# Minibinder substitutions against an Acidobacteriota ACT domain protein

The target is an ACT domain-containing protein from an Acidobacteriota bacterium.

Target sequence: MVISVTKISLWRREVENSPGKMAETLEPLSNAGTNLQIVMGYHIGDMAAIEVFPVSGTRAVNAARQGGLSESGPPSLLVAGENRPGLLHSMSRALADEGINIHFLVAQVVAGRYSAVFGFGSDDDATRAIKIIKATAAPRRRRIVQTRARGR

Starting binder: SKLSAAELAILEEAIDEFDNLDPDVTATLVIGVDSSDDDAKVKALLSYGGETRNFSSEDPDIFVFLS

The two are predicted to dock like this:
């Protein structure tokens, strides 16, 4: 498998957009020793959203709740693997062709490795997206065995 | 699904620039759809080569860490 696709639960807090809210939200998790893989902050109108992953186990859950987070983030997929030209475009086109809207997308390439988080408007959309992304992102290496139909 | 043609063009331009980079270039693309108003707005940032390009008409305050 060149690309992996994993359904993930983002923990989320909406806050008024004011200085220091990210640090305030993350401090309990930091104090609990949580190793976060994903941290996002973005605006929604006059508010801001903070989303994190993973939050797993009693210590991390308690810390996240202390920071005002809840398991209310949009249904999301973590996609990881080897990068190649046009990969993101192909995935986004395939999703659009199936009528699936992307609510947010973070994509990163480091040293040829692709990582992306796709957020969706429903769990059904996220579940449907798994197969579409896997099919689109799969290596396109065909075994080139050209059958010579007419060798004469 | 409430994106105007103009907002859809922003999204597509950002994705296309990200995908046209050499596959080995370290790059980060962040896209969000703000549907809090009747008109959905795309916020899109692309970072590579020590620079960040904002494709949006607004100044998005977006912070992303991906490990």
């Amino acid at each position: 498998m060149v690309i992996s696709v994993t359904k993930i639960s983002l923990w989320r807090r909406e806050v008024e957009n004011s200085p220091g809210k990210m640090a305030e939200t993350l401090e309990p998790l930091s104090n609990a020793g949580t190793n976060l893989q994903i941290v996002m902050g973005y605006h929604i109108g006059d508010m801001a959203a903070i989303e994190v992953f993973p939050v797993s186990g009693t210590r991390a859950v308690n810390a996240a709740r202390q920071g005002g987070l809840s398991e209310s983030g949009p249904p999301s997929l973590l996609v990881a693997g080897e990068n190649r030209p046009g990969l993101l475009h192909s995935m986004s086109r395939a999703l659009a062709d199936e009528g699936i809207n992307i609510h947010f997308l973070v994509a990163q390439v480091v040293a040829g490795r692709y990582s992306a988080v796709f957020g969706f408007g429903s769990d059904d959309d996220a579940t449907r997206a798994i197969k579409i992304i896997k099919a689109t992102a799969a290596p396109r290496r065909r075994r080139i065995v050209q059958t010579r139909a007419r060798g004469r | 699904s409430k994106l105007s043609a103009a907002e859809l063009a922003i999204l597509e331009e950002a994705i296309d620039e990200f995908d046209n980079l050499d596959p080995d270039v370290t790059a980060t693309l962040v896209i969000g759809v703000d549907s809090s108003d009747d008109d959905a707005k795309v916020k899109a940032l692309l970072s590579y080569g020590g620079e960040t390009r904002n494709f949006s008409s607004e100044d998005p305050d977006i912070f992303v860490f991906l490990s």

Nothing here has been measured: all structures and effects on binding are model predictions.

Mutant 1. As modelled, D19N is a large loss for binding. In the baseline, D19 on the binder's first helix lies against target G86, L88 and H89 and hydrogen-bonds to the backbone of the latter two. With asparagine, the model cannot place the binder reliably. The two side chains are nearly the same size, so the likely problem is losing a charged acceptor for backbone NH groups.

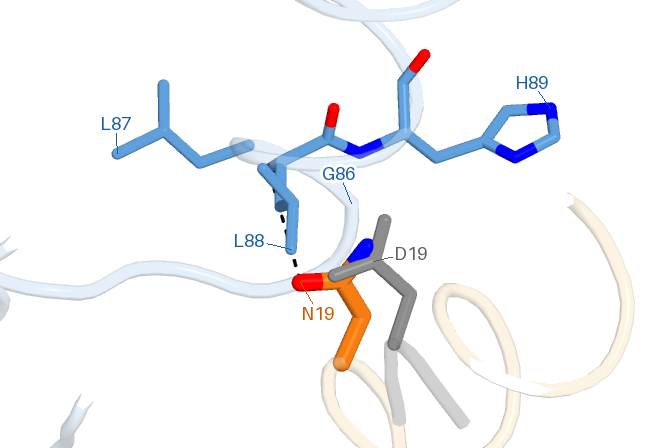
D19N beside target G86, L87, L88 and H89, with the old side chain in gray, the new one in orange and target residues in blue. The close-ups each come from a single predicted structure, whose polar contacts are dashed; only those that persist from model to model count as bonds in the text.

Mutant 2. Judged against the baseline, the F18H and D19E mutant has a looser predicted hold on the target. Binder F18 normally rests on target L88, A107, V109 and Y114, a largely hydrophobic patch that should suit histidine less well. Glutamate keeps the charge of D19 but carries it farther out. No dependable pose emerges, and either substitution could be responsible.

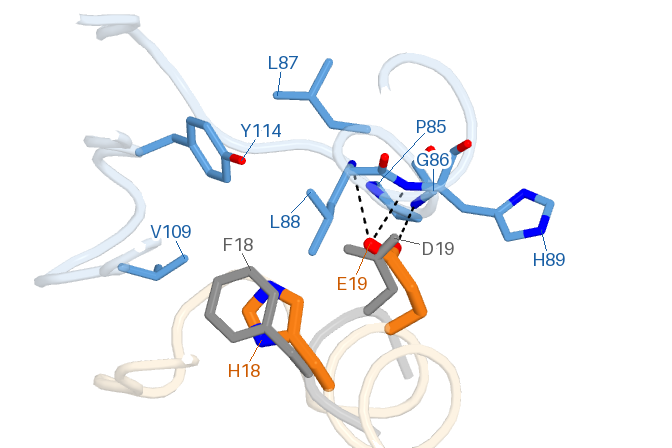
F18H and D19E near target G86, L88, H89, V109 and Y114.

Mutant 3. Note on L29K with F63Y: predicted binding goes down sharply. Both positions pair with the target through their backbones, binder L29 with target A107 and binder F63 with target G41, and the F63 ring also contacts target M22. The mutant has no reliable docked position. A charge or a hydroxyl may be costly in these nonpolar spots, but the two effects cannot be separated.

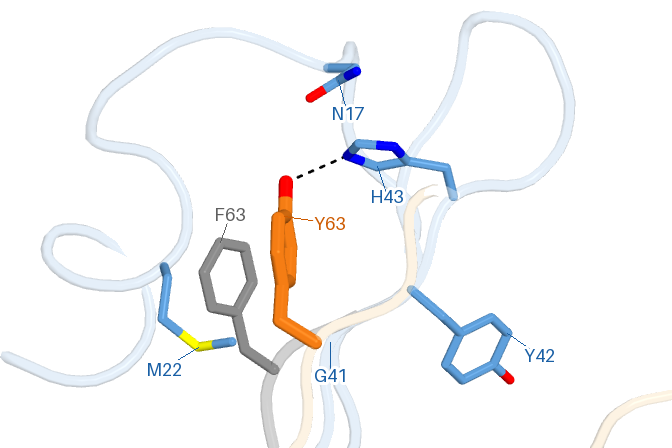
F63Y with target N17, M22, G41, Y42 and H43.

Mutant 4. The short version for D34E: likely no change in predicted binding. D34, on the binder's first strand, hydrogen-bonds to the backbone of target G45, whereas the longer glutamate only grazes that residue. The bond appears to contribute little, and the baseline keeps D34.

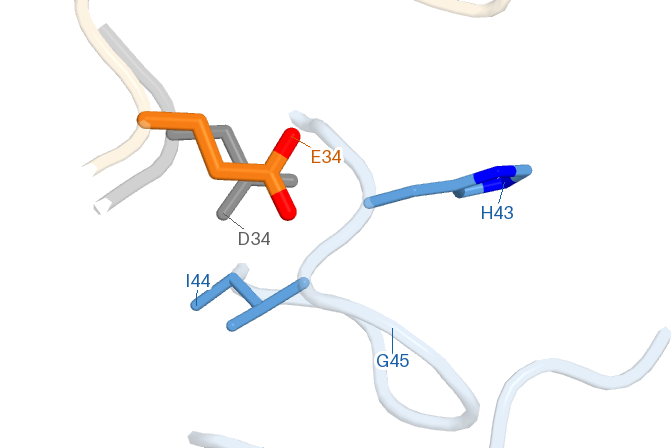
D34E next to target H43, I44 and G45.

Mutant 5. The A27W mutant is predicted to be a much worse binder than the baseline. A27, in the binder's first strand, forms a backbone hydrogen bond with target V109. With tryptophan there, the model finds no convincing complex. The indole probably has too little room where the two strands must approach closely.

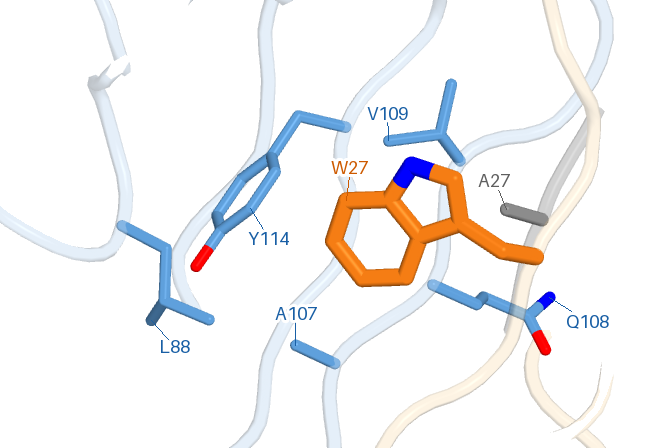
A27W among target L88, A107, Q108, V109 and Y114.

Mutant 6. The computed effect of F18S plus F63H on binding is negative. Serine removes the binder ring that covers target L88, A107, V109 and Y114, while histidine puts a more polar ring where F63 meets target M22. The pose becomes uncertain. Lost hydrophobic contact is a plausible cause, though neither position is tested alone.

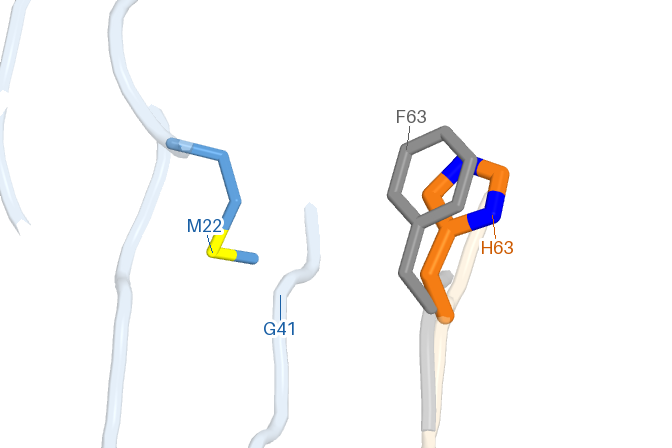
F63H near target M22 and G41.

Mutant 7. In the prediction, I15M with T26E is a non-event for binding. Methionine on the binder's helix sits against target L88 and H89 just as isoleucine does, and glutamate in the binder's loop retains threonine's contact with target V110. Both sites seem to allow a longer side chain. Neither substitution is kept.

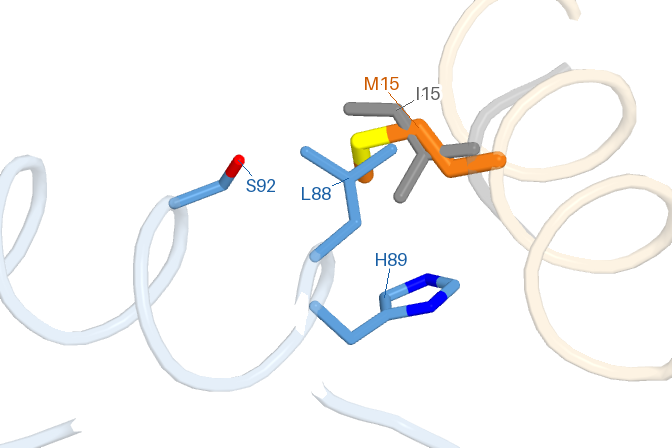
I15M alongside target L88, H89 and S92.

Mutant 8. Compared with the baseline, the G32F mutant's modelled hold on the target is much firmer. G32, in the binder's first strand, has no side chain and only brushes target H103 and F104. Phenylalanine reaches across to lie against target Y42. The ring probably fills a gap over an aromatic surface, and it also favors a strand conformation more than glycine does. This mutant becomes the baseline.

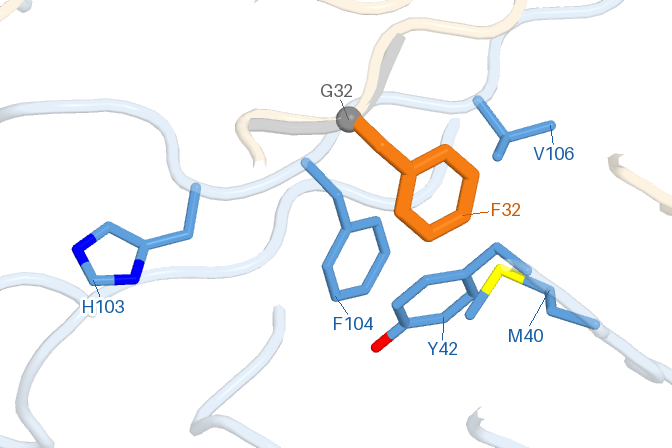
G32F with target M40, Y42, H103, F104 and V106.

Mutant 9. Note on T26D with K43V: predicted binding goes up. In the baseline, binder T26 only skims target V109, V110 and A111; aspartate contacts V110 and hydrogen-bonds to the A111 backbone. On the binder's second strand, K43 hardly reaches target H43, whereas valine makes a hydrophobic contact with target I44.

Nearby, binder D61 trades its packing against target H43 for a backbone hydrogen bond with it. Binder L66 gains a contact with target S115, and binder S36 loses its contacts with target I44 and G45. Either substitution could supply the improvement, and both join G32F in the baseline.

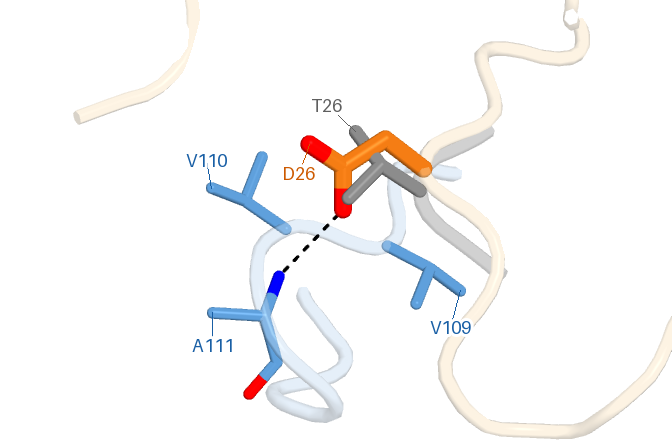
T26D beside target V109, V110 and A111.

Mutant 10. The short version for V25L: the model expects no change in binding. Valine and leucine at this binder loop position both make only glancing contact with target V109. The extra carbon apparently finds no useful surface, and V25 stays.

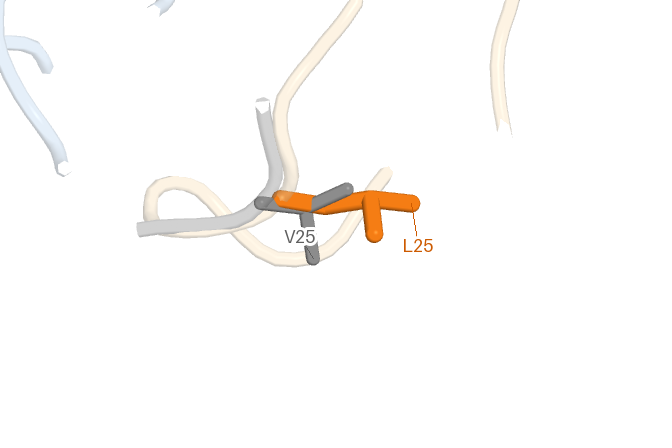
V25L, with no target residue close enough to be drawn.

Mutant 11. The D24P mutant is computed to be about as good a binder as the baseline. Binder D24 lies at the fringe of target G112, and proline makes no lasting contact. Neighboring binder P23 loses its hydrogen bond to target N83 and its contact with target P85, while binder F18 gains one with target Q108. These loop contacts seem dispensable or easily offset. The substitution is not adopted.

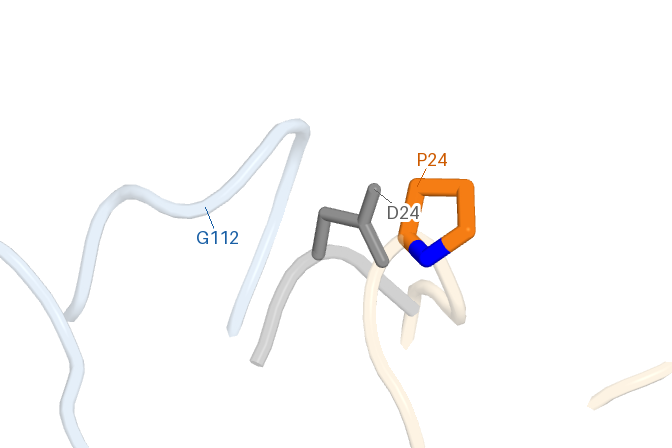
D24P near target G112.

Mutant 12. The predicted effect of D26K on binding is neutral. Lysine keeps the contact with target V110 but gives up the hydrogen bond to target A111, and binder P23 again lets go of target N83 and P85. Tolerance of a charge reversal suggests that aspartate is not essential. It also points indirectly to K43V as the more useful half of mutant 9. The baseline retains D26.

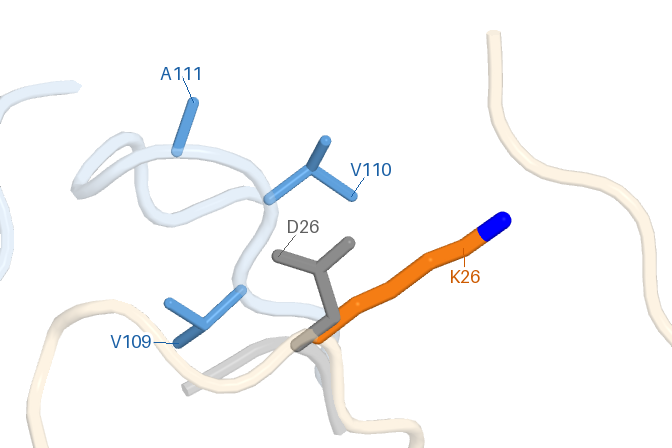
D26K with target V109, V110 and A111.

Mutant 13. According to the model, E13K with I62P is a large loss for binding. Binder position 13 makes no persistent target contact with either residue. I62, on the binder's fourth strand, rests on target Y42 and I44; proline leaves both, the pose shifts, and its backbone hydrogen-bonds to target N17.

Binder D61 loses its backbone pairing with target H43, though it still hydrogen-bonds to that residue, and comes close to the like charge of target D46. Binder F63 moves from target V39 to H43, and binder F32 loses target I44. Proline lacks a backbone NH and fits strands poorly, making it the likelier cause, although it is not tested alone.

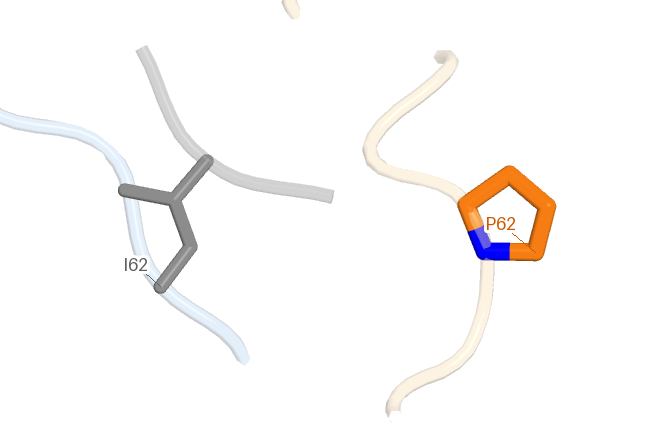
I62P with the old binder laid onto the new pose, and no target residue close enough to be drawn.

Mutant 14. Relative to the baseline, the L29A mutant's predicted grip on the target is looser. The backbone hydrogen bond to target A107 survives, but binder L66 loses its contact with target V106. The local contacts do not explain the drop. Leucine's bulk may support the packing that keeps the binder's strands in position.

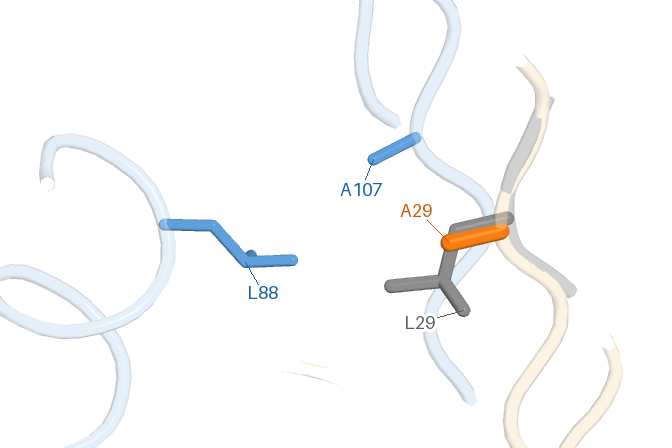
L29A beside target L88 and A107.

Mutant 15. Note on V30A with S67N: modelled binding stays put. Binder V30 lies against target V106, while alanine makes only faint contact with target L105 and V106. At the binder's C terminus, asparagine preserves serine's packing and backbone hydrogen bond with target Q37. The valine contact looks expendable, at least in this pairing. Neither substitution is carried forward.

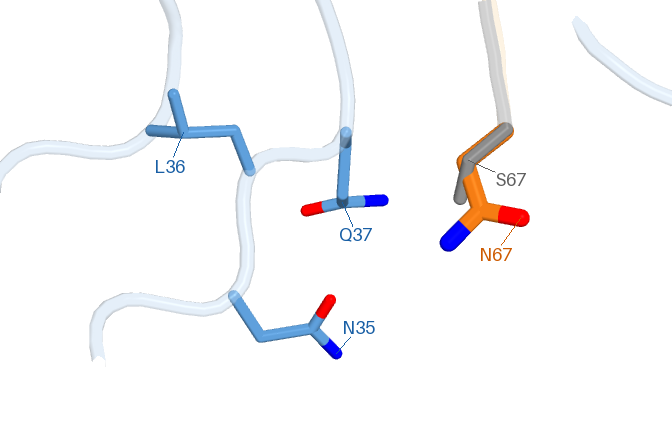
S67N near target N35, L36 and Q37.

Mutant 16. The short version for D26W with L29I: likely worse binding, by the model's estimate. Tryptophan covers target V110 and A111 but loses the hydrogen bond to A111. Isoleucine keeps the backbone bond to target A107 and adds packing against target L88 and A107.

Elsewhere, binder T28 and F65 gain packing with target Q108 and Q37, respectively, while binder F18 loses target A107 and binder L66 loses target V106. The added contacts do not make up for whatever is disturbed, and this mutant alone cannot show which substitution is responsible.

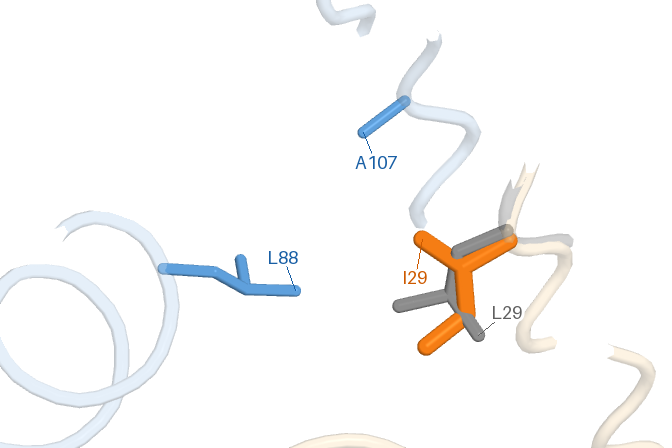
L29I next to target L88 and A107.

Mutant 17. The S67D mutant is expected to bind about as well as the baseline. Aspartate keeps the terminal residue's packing and backbone hydrogen bond with target Q37, and binder F65 also picks up a contact with Q37. As with asparagine, the result fits an interaction that depends mainly on the backbone. S67 remains.

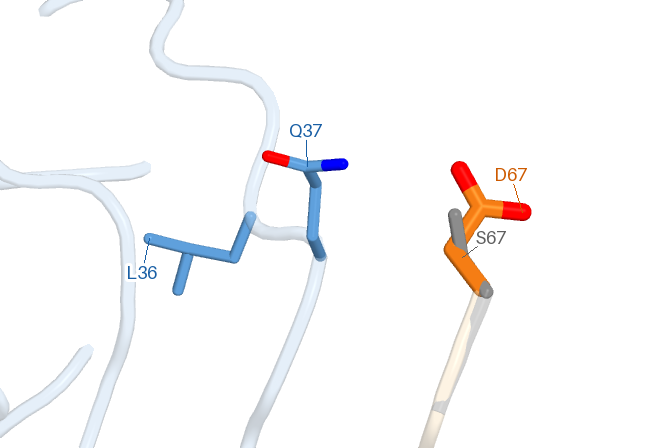
S67D with target L36 and Q37.

Mutant 18. The modelled effect of L29I on binding is neutral. Isoleucine keeps the backbone bond to target A107 and contacts target L88 and A107, while binder F18 loses A107, so the changes may cancel. Binder L66 keeps target V106, a contact lost in mutants 14 and 16. This implicates D26W, alone or in combination, in the decline of mutant 16. The baseline keeps L29.

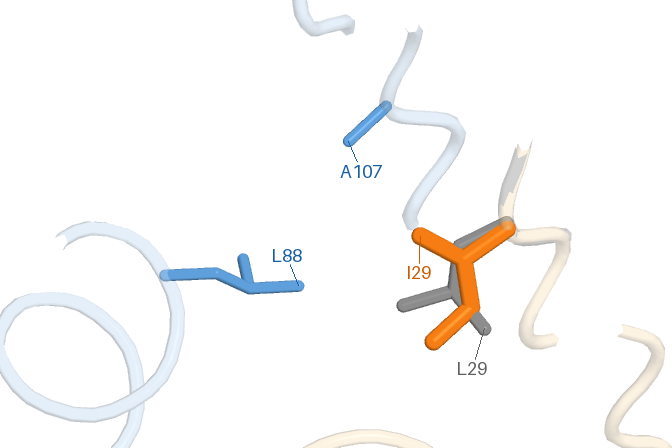
L29I between target L88 and A107.

The best design overall is mutant 9, carrying T26D, G32F and K43V. It is predicted to bind far better than the starting design, with a confidently modelled interface.

Final binder: SKLSAAELAILEEAIDEFDNLDPDVDATLVIFVDSSDDDAKVVALLSYGGETRNFSSEDPDIFVFLS

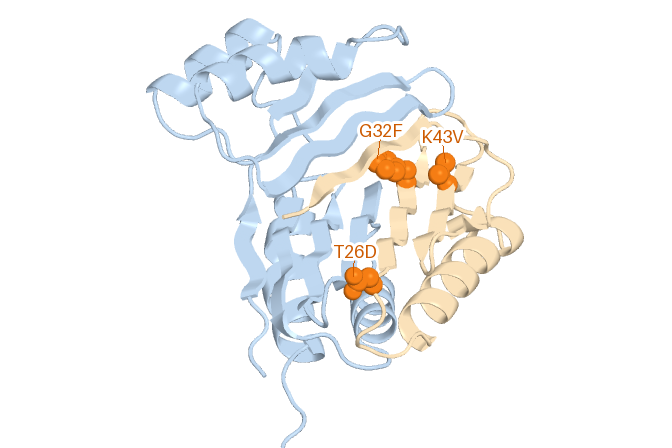
The whole final complex, with the target in pale blue, the binder in pale orange and the side chains that differ from the start as orange spheres.

The predictions favor a binder that pairs with two target strands. Binder residues 27, 29, 31 and 33 hydrogen-bond through their backbones to target V109, A107, L105 and H103, and residues 61, 63, 65 and 67 do the same with target H43, G41, V39 and Q37. Along these strands, the model prefers a small residue at 27 and leucine or isoleucine at 29.

The clearest predicted gain comes from phenylalanine at binder position 32, which in the final design contacts target Y42, I44 and F104. Binder V43 and I62 add hydrophobic cover to the same area. On the helix, the predictions favor aspartate at 19, facing the backbone of target L88 and H89. Phenylalanines at 18 and 63 also look worth keeping, though that evidence comes only from double mutants.

Binder positions 15, 24, 25, 26, 30, 34 and 67 allow some variation. The predictions argue against asparagine at 19, tryptophan at 27 and alanine at 29. With less certainty, they also disfavor proline at 62, tryptophan at 26, lysine at 29 and more polar replacements at 18 and 63.